A nanobody against a Pontibacter nucleotidyltransferase

A tryptophan stands out on one strand of the target, a nucleotidyltransferase from Pontibacter, with a phenylalanine nearby and loops around them. The binder is a nanobody. Every structure and binding outcome here comes from computation, with nothing measured in the laboratory.

Target sequence: MKAIFNDIVIAESERTVKVGGNHYFPSNEVNHQYLEESRTHTTQEGMGEASFYHVKVNGEVKLDAAWTYPNPEKKAEEVRSYIAFTDAVELKD

Starting nanobody: QVQLQESGGGLVQPGGSLRLSCAASGSFLSIHIMGWYRQDPGKGRELVALILSDGRTDYAGSVKGRFTISRDNAKNTVYLEMSSLKPEDTAVYYCNALALTRDGLFGNFWGQGTQVTVSS

Co-folded model of the target and the binder:
Amino acid sequence: MKAIFNDIVIAESERTVKVGGNHYFPSNEVNHQYLEESRTHTTQEGMGEASFYHVKVNGEVKLDAAWTYPNPEKKAEEVRSYIAFTDAVELKD
Amino acid sequence: QVQLQESGGGLVQPGGSLRLSCAASGSFLSIHIMGWYRQDPGKGRELVALILSDGRTDYAGSVKGRFTISRDNAKNTVYLEMSSLKPEDTAVYYCNALALTRDGLFGNFWGQGTQVTVSS
């Protein structure tokens, strides 16, 4: 599976995990040069705190277009530190 | 589940204006991101604009300066005010939302679409 933004493949993995309808990419299979830390954090009971990233490629930025659970609770343990994307980022097999 | 209902599409002349609305309903805890995508026949779906719950926005370069996205968090409604419309803005416009569902999971939800036609 590939994640694509502004014509650039920003993540590619054969080991994505699908939770709640979202594909979570292993962190080491995401190109972090295209991720900028956001101040946005959300807390969900059972999942823990999600930390957001802005996606930035060649001067194009989409705010809060990715998230991760660096310290997950039980429901998100399977995707600890994995990266999921909003629909602002195109997913292709 | 989250349902998104678009309205406000129609036929306009080049240079005209339209206002799209999309109301979210159903079972959710909160909606972090709302936005608009558009799709021409035979083409992929293109992001038009997004708005976060704190009011920060993103726009496609092709609509920047002509379109304005806004949201009413109390009504869970997003608006797209379109001005200086061009024939190339003709598309089906889809509402999209990133919502926190009652299961504590994020989900991406789509509306059914509303047609915008700019006659030439």
């Amino acid at each position: 599976m590939k994640a694509i933004f502004n014509d650039i493949v920003i993540a590619e993995s054969e080991r994505t995990v699908k939770v709640g309808g979202n594909h979570y990419f292993p962190s080491n299979e995401v190109n972090h040069q295209y991720l900028e830390e956001s101040r946005t954090h959300t807390t969900q009971e059972g999942m823990g705190e999600a930390s957001f990233y802005h996606v930035k490629v060649n001067g194009e930025v989409k705010l809060d277009a990715a998230w991760t659970y660096p310290n997950p609770e039980k429901k998100a343990e399977e995707v600890r530190s994995y990266i999921a994307f909003t629909d602002a980022v195109e997913l292709k097999d | 589940q989250v349902q998104l209902q678009e309205s406000g599409g129609g036929l306009v002349q080049p240079g005209g204006s339209l206002r799209l609305s999309c109301a979210a309903s159903g079972s959710f805890l909160s909606i972090h991101i709302m936005g608009w995508y558009r799709q021409d026949p035979g083409k992929g779906r293109e992001l038009v604009a997004l708005i976060l719950s704190d009011g920060r926005t993103d726009y496609a370069g092709s609509v920047k300066g002509r379109f304005t996205i806004s949201r009413d968090n109390a009504k869970n409604t997003v608006y797209l005010e379109m001005s200086s419309l061009k024939p190339e803005d003709t598309a089906v416009y889809y509402c999209n939302a990133l919502a926190l569902t009652r299961d504590g999971l994020f989900g991406n939800f789509w509306g059914q679409g509303t047609q915008v036609t700019v006659s030439s």

Numbering is sequential along each chain, not an antibody scheme. The tryptophan is target W67, initially met by L98 and F106 of the binder's CDR3. The binder's CDR2 lies along target L63 and D64, and its framework reaches target K62 and D87. Each step makes replacements in the incumbent, the best design so far, and is compared with it.

Q: Which direction does predicted affinity move with N96R?

A: Sharply downward, so the starting design stays. Binder N96, at the base of CDR3, grazes target D87. Arginine might seem a natural partner for that acid, but the variant cannot be placed on the target with confidence, so no contacts explain the loss.

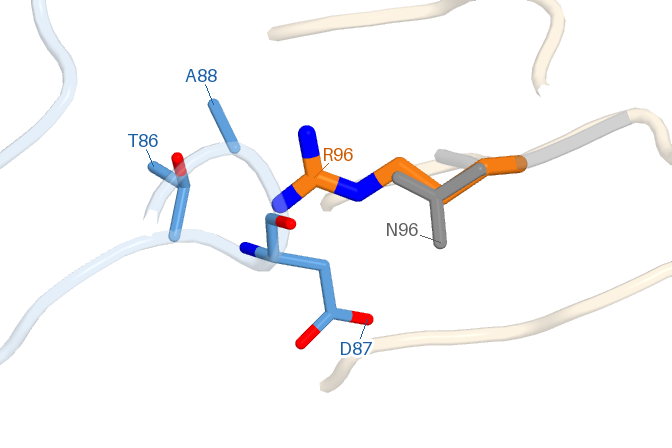
N96R laid onto the earlier pose near target T86, D87 and A88, with the old side chain gray, the new one orange and target residues blue. Dashes in these pictures mark polar contacts in a single prediction; the discussion ignores those that don't recur across predictions.

Q: Characterise the predicted binding outcome of L29M/G107D.

A: Improved binding, and this becomes the incumbent. In CDR1, L29 has no steady contact and methionine only brushes target Q44. In CDR3, G107 grazes target N22, whereas aspartate hydrogen-bonds to it and to the target G21 backbone. Binder D103 loses a backbone hydrogen bond to target K75. The new bonds may explain the gain, but neither replacement is tested alone.

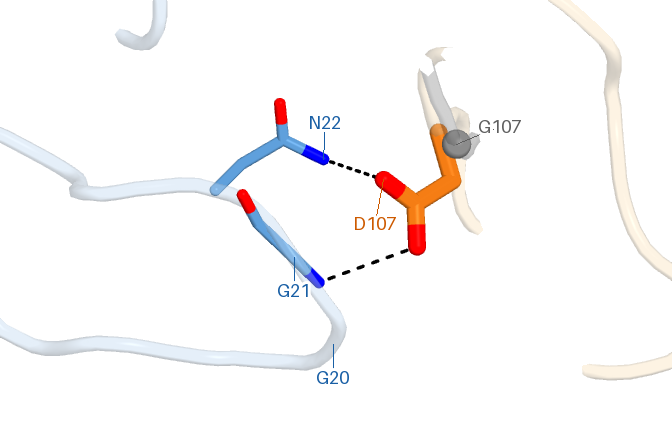
G107D beside target G20, G21 and N22.

Q: Is the modelled interaction likely to be reinforced by L98Y?

A: No, likely badly undermined, and the incumbent stays. L98 in CDR3 rests against target F52 and W67, a good match for a nonpolar side chain. With tyrosine, no reliable arrangement emerges. Its longer, rigid ring may fit this space poorly.

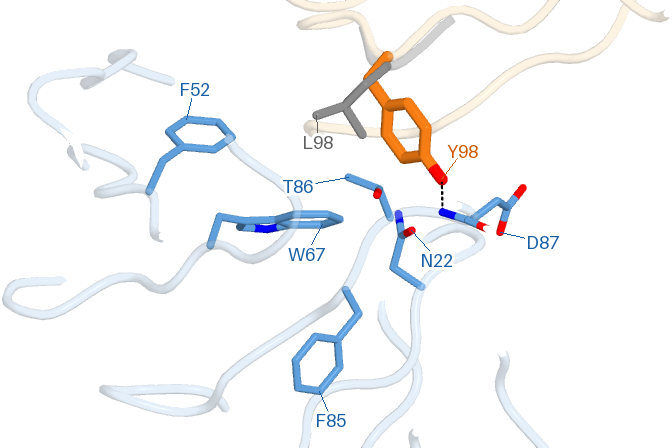
L98Y with target F52, W67 and neighbouring residues.

Q: Which way does predicted affinity move with N96D/D107W?

A: Downward, so both are dropped. In the incumbent, binder N96 hydrogen-bonds to target D87, while aspartate puts one negative charge beside another. Tryptophan at 107 trades hydrogen bonds to target G21 and N22 for contact with G20 and G21. Repulsion or lost bonds could each contribute, despite a new salt bridge from binder R56 to target D64.

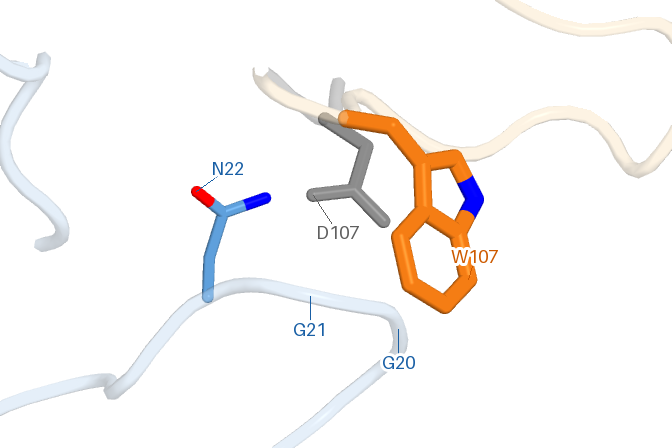
D107W beside target G20, G21 and N22.

Q: Characterise the computed binding outcome of L105W.

A: Greatly improved binding, giving a new incumbent. L105 in CDR3 touches target V19 and Y69. Tryptophan keeps V19 and spreads across G20, Y24, M47, A76 and V79, while binder D103 regains its bond to target K75. The broad ring probably fills a largely hydrophobic pocket that leucine only partly occupies, outweighing lost hydrogen bonds to target D87 and G21.

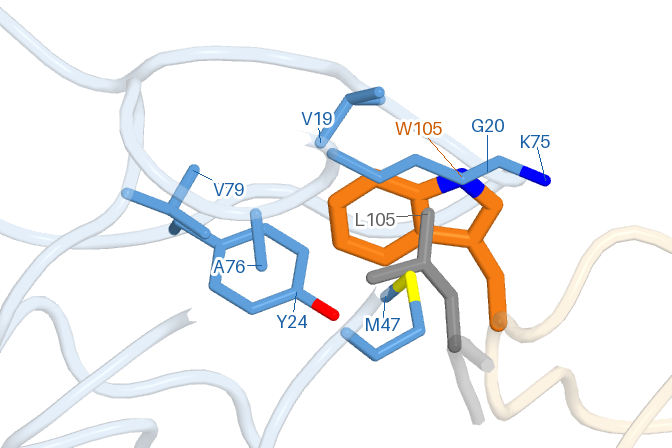
L105W among target V19, G20, Y24, M47, K75, A76 and V79.

Q: Is the predicted interaction likely to be reinforced by L50G/N96Y?

A: Yes, likely reinforced, and both are carried forward. Position 50 in CDR2 only skims target K62, before and after. Tyrosine at 96 lightly touches target T86 as well as D87. Elsewhere, binder D58 gains a salt bridge to target K62, and binder N108 a hydrogen bond to D87. The benefit may be indirect, with neighbours settling better, and cannot be assigned to either replacement.

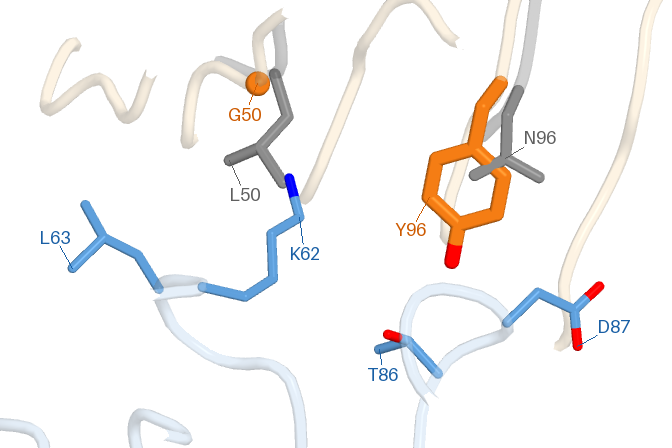
L50G/N96Y near target K62, L63, T86 and D87.

Q: Which direction does expected affinity take with R56W/W105Q?

A: Steeply downward, and neither is kept. R56 in CDR2 hydrogen-bonds to target T40 and lies against the like-charged R39, whereas tryptophan leans on target L63. Glutamine at 105 bonds to the target G20 backbone and keeps M47 but leaves most of the pocket. That lost burial is a likely cause, though not an isolated one.

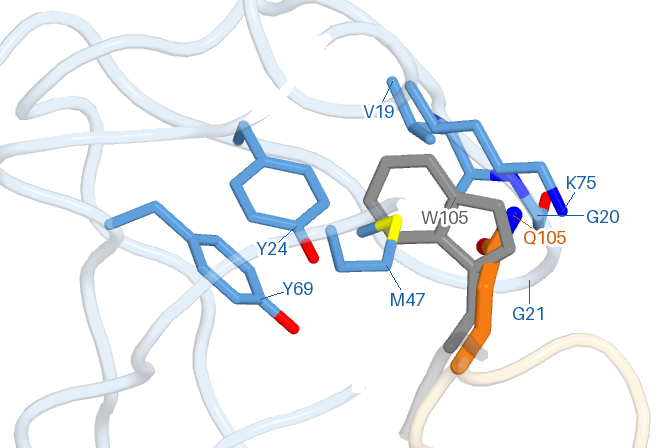
W105Q with target V19, G20, Y24, M47 and neighbouring residues.

Q: Characterise the predicted binding outcome of M29Y/L52Y.

A: Severely impaired binding, so the incumbent stands. Tyrosine at 29 meets target Q44 more fully than methionine. At 52 in CDR2, tyrosine keeps leucine's contacts with target L63 and D64 and adds a hydrogen bond to the L63 backbone. However, binder I33, Y37 and R56 lose contact with target D64, A88 and R39 respectively. The rings may displace their neighbours, but the contacts hardly explain so large a loss.

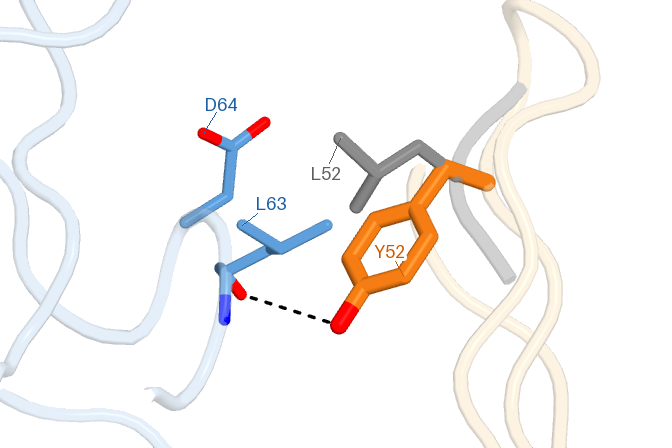
L52Y beside target L63 and D64.

Q: Is the computed interaction likely to be reinforced by F106W?

A: No, likely left about as is, and phenylalanine stays. Both rings lie against target T42, F52 and W67, with the binder backbone hydrogen-bonded to target N22. Tryptophan adds a hydrogen bond to T42 for no clear benefit, suggesting that either aromatic ring covers this patch adequately.

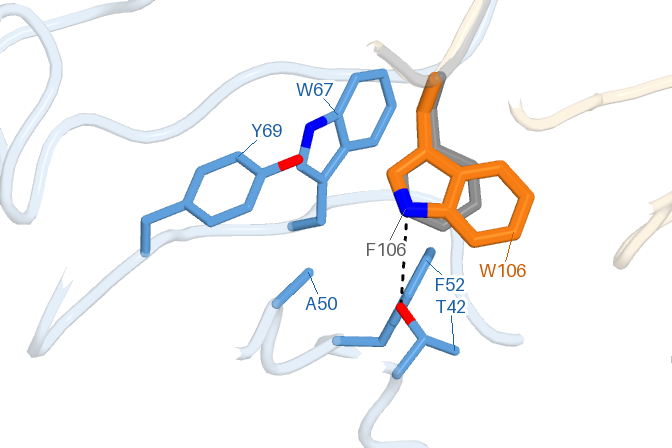
F106W with target T42, A50, F52, W67 and Y69.

Q: Which direction does predicted affinity move with L52V/F106M?

A: Downward, so both are discarded. The shorter valine at 52 keeps target D64 but no longer reaches L63. Methionine at 106 keeps target F52 and W67 but gives up T42, and binder L98 loses target F52. Both replacements remain hydrophobic, so reduced coverage plausibly explains the decline.

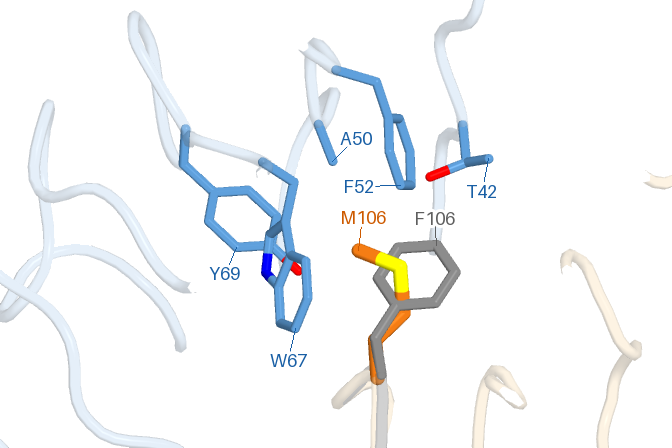
F106M with target T42, A50, F52, W67 and Y69.

Q: Characterise the modelled binding outcome of R56G/D107E.

A: Essentially unchanged binding, and the incumbent remains. Glycine at 56 gives up the hydrogen bond to target T40 but also ends the like-charge encounter with R39, effects that may cancel. Glutamate at 107 rests on target G20 instead of bonding to N22. Neither original side chain appears indispensable.

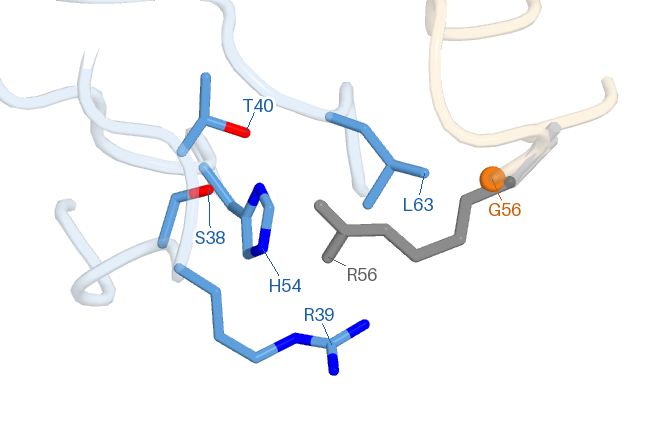
R56G near target S38, R39, T40, H54 and L63.

Q: Is the predicted interaction likely to be reinforced by R56E/W105S?

A: No, likely greatly undermined, and neither is retained. Glutamate at 56 loses target T40 and forms no salt bridge with R39, merely brushing L63. Serine at 105 has no steady contact, and binder D103 and D107 lose their bonds to target K75 and N22. Since losing R56 is tolerated in the previous step, the emptied pocket is the stronger suspect.

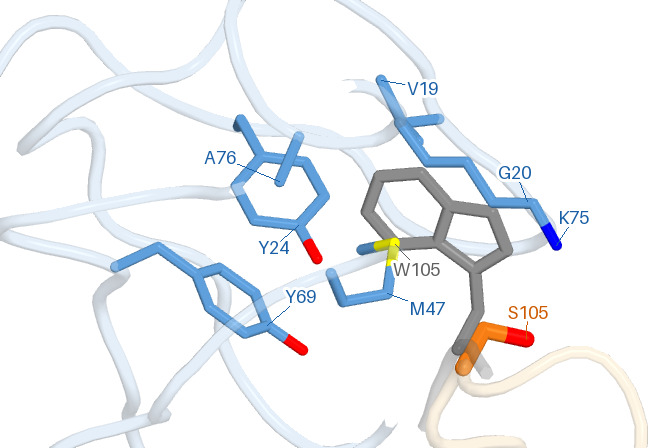
W105S with target V19, Y24, M47 and neighbouring residues.

Q: Which way does computed affinity move with L52N/D107P?

A: Far downward, leaving the incumbent in place. Asparagine at 52 exchanges leucine's contacts with target L63 and D64 for a hydrogen bond to D64. Proline at 107 only grazes target G20 and N22, and its constrained backbone may distort CDR3, where L98 and N108 lose target F52 and T86 respectively. Either replacement could be responsible.

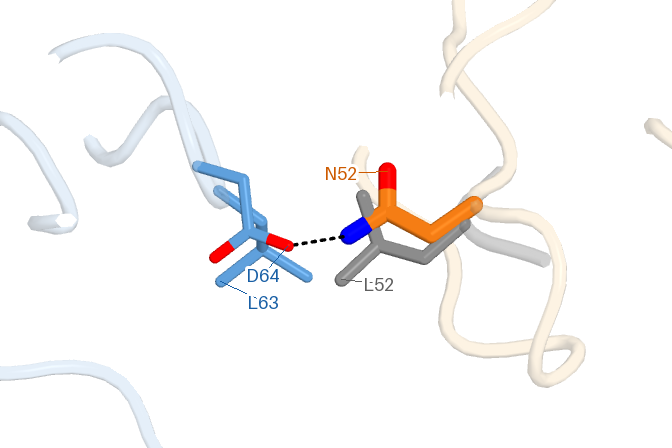
L52N beside target L63 and D64.

Q: Characterise the predicted binding outcome of G104W/D107L.

A: About the same binding, so neither is adopted. G104 in CDR3 skims target Q44, M47 and Y69, while tryptophan contacts and hydrogen-bonds to Q44 and E45. Leucine at 107 trades the target N22 bond for contact with G21. Meanwhile, binder W105 loses target Y24 and A76, and binder L98 loses W67, which may offset the gains.

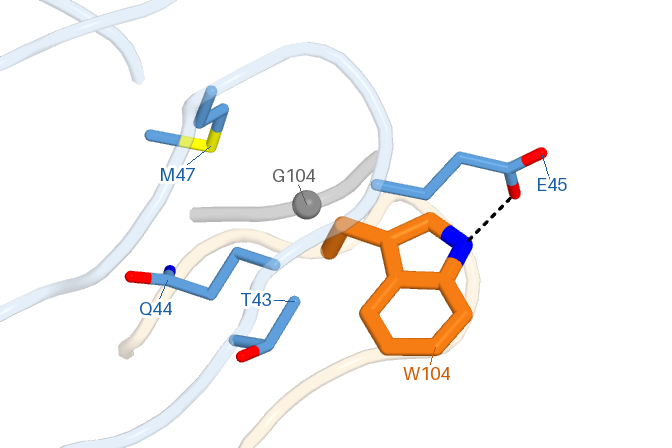
G104W near target T43, Q44, E45 and M47.

Q: Is the modelled interaction likely to be reinforced by G50R/D107E?

A: No, likely undermined, and both are dropped. Unlike glycine, arginine at 50 reaches target A88 and bonds to the L63 backbone, but the salt bridge from binder D58 to target K62 disappears. Glutamate at 107 again swaps target N22 for G20. Because D107E is tolerated alongside R56G, suspicion falls on the bulky positive arginine near K62.

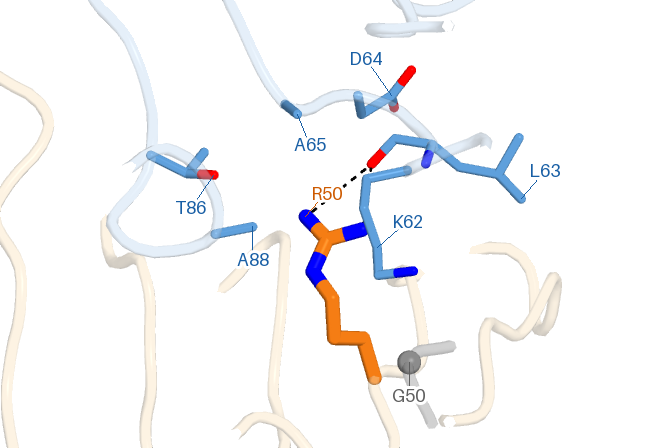
G50R near target K62, L63, D64 and A88.

Q: Which direction does expected affinity move with L98Y/D107S?

A: Sharply downward, and the incumbent holds. Tyrosine at 98 keeps target W67 and T86 but loses leucine's contact with F52. Serine at 107 gives up the target N22 bond and only brushes G20. The earlier loss with L98Y alone points to the tyrosine as the main cause.

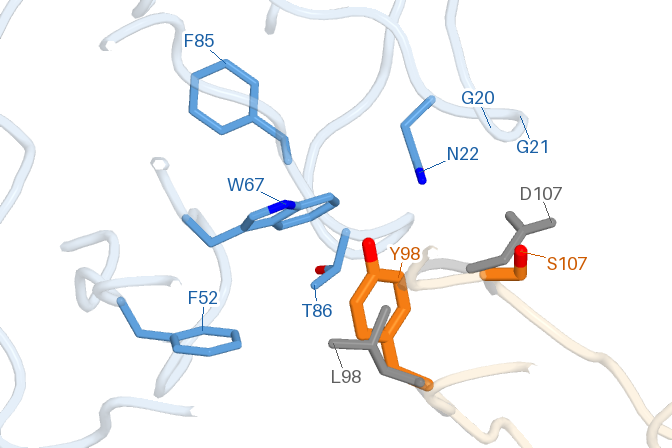
L98Y/D107S with target G20, N22, F52, W67 and neighbouring residues.

Q: Characterise the computed binding outcome of W105S/N108G.

A: Greatly impaired binding, so neither is kept. The pair removes the pocket-filling ring and a CDR3 asparagine that hydrogen-bonds to target N22 and D87 and touches T86. The resulting complex is too uncertain to read contacts from. The loss fits the other replacements of W105, leaving the share of N108 unknown.

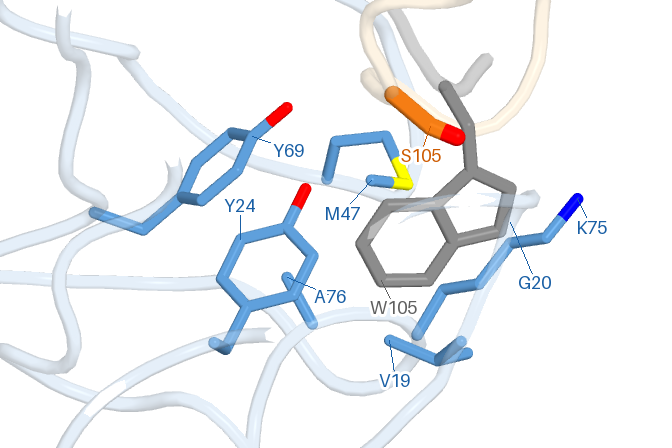
W105S laid onto the earlier pose near target V19, Y24 and M47.

Q: Is the predicted interaction likely to be reinforced by G104R/F106N?

A: No, likely strongly undermined, and the incumbent stays. Arginine at 104 replaces glycine's faint contacts with a salt bridge to target E45 and contact with M47. Asparagine at 106 keeps target W67 and the backbone bond to N22 but loses T42 and F52. The salt bridge seemingly cannot repay the loss of the ring, though the replacements are not separated.

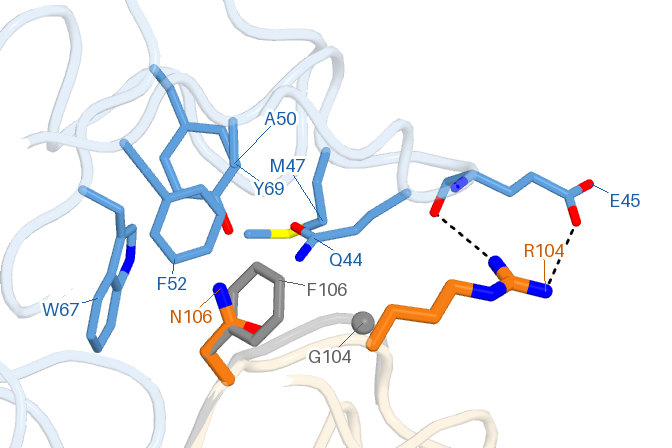
G104R/F106N with target E45, M47, F52, W67 and neighbouring residues.

The best design overall carries L29M/L50G/N96Y/L105W/G107D. It is predicted to bind far better than the start, with a confidently modelled interface.

Final nanobody: QVQLQESGGGLVQPGGSLRLSCAASGSFMSIHIMGWYRQDPGKGRELVAGILSDGRTDYAGSVKGRFTISRDNAKNTVYLEMSSLKPEDTAVYYCYALALTRDGWFDNFWGQGTQVTVSS

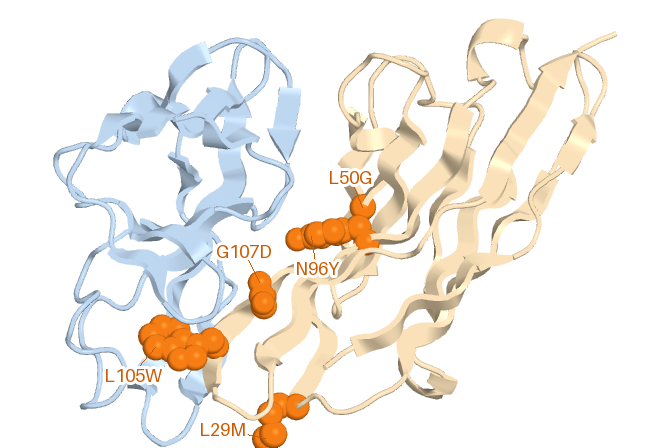
The final complex, with the target pale blue, the binder pale orange and side chains that differ from the start as orange spheres.

The predictions favor a binder anchored by hydrophobic CDR3 side chains. The clearest preference is tryptophan at 105, in the pocket formed by target V19, Y24, M47, A76 and V79. The patch around target F52 and W67 suits phenylalanine or tryptophan at 106 and leucine at 98. In CDR2, leucine at 52 suits target L63 and D64, although every alternative comes paired with another replacement.

Around this core, the favored design uses binder N108 and W110 to hydrogen-bond to target D87, and binder D58 to pair with target K62, with glycine at 50 and tyrosine at 96. Positions 56, 104 and 107 appear more forgiving. The predictions discourage smaller polar residues at 105 or 106, tyrosine at 98, arginine at 96 and, less certainly, aspartate at 96, arginine at 50 and proline at 107. On this target, an extra hydrogen bond or salt bridge seems a poor exchange for well-fitted hydrophobic contact.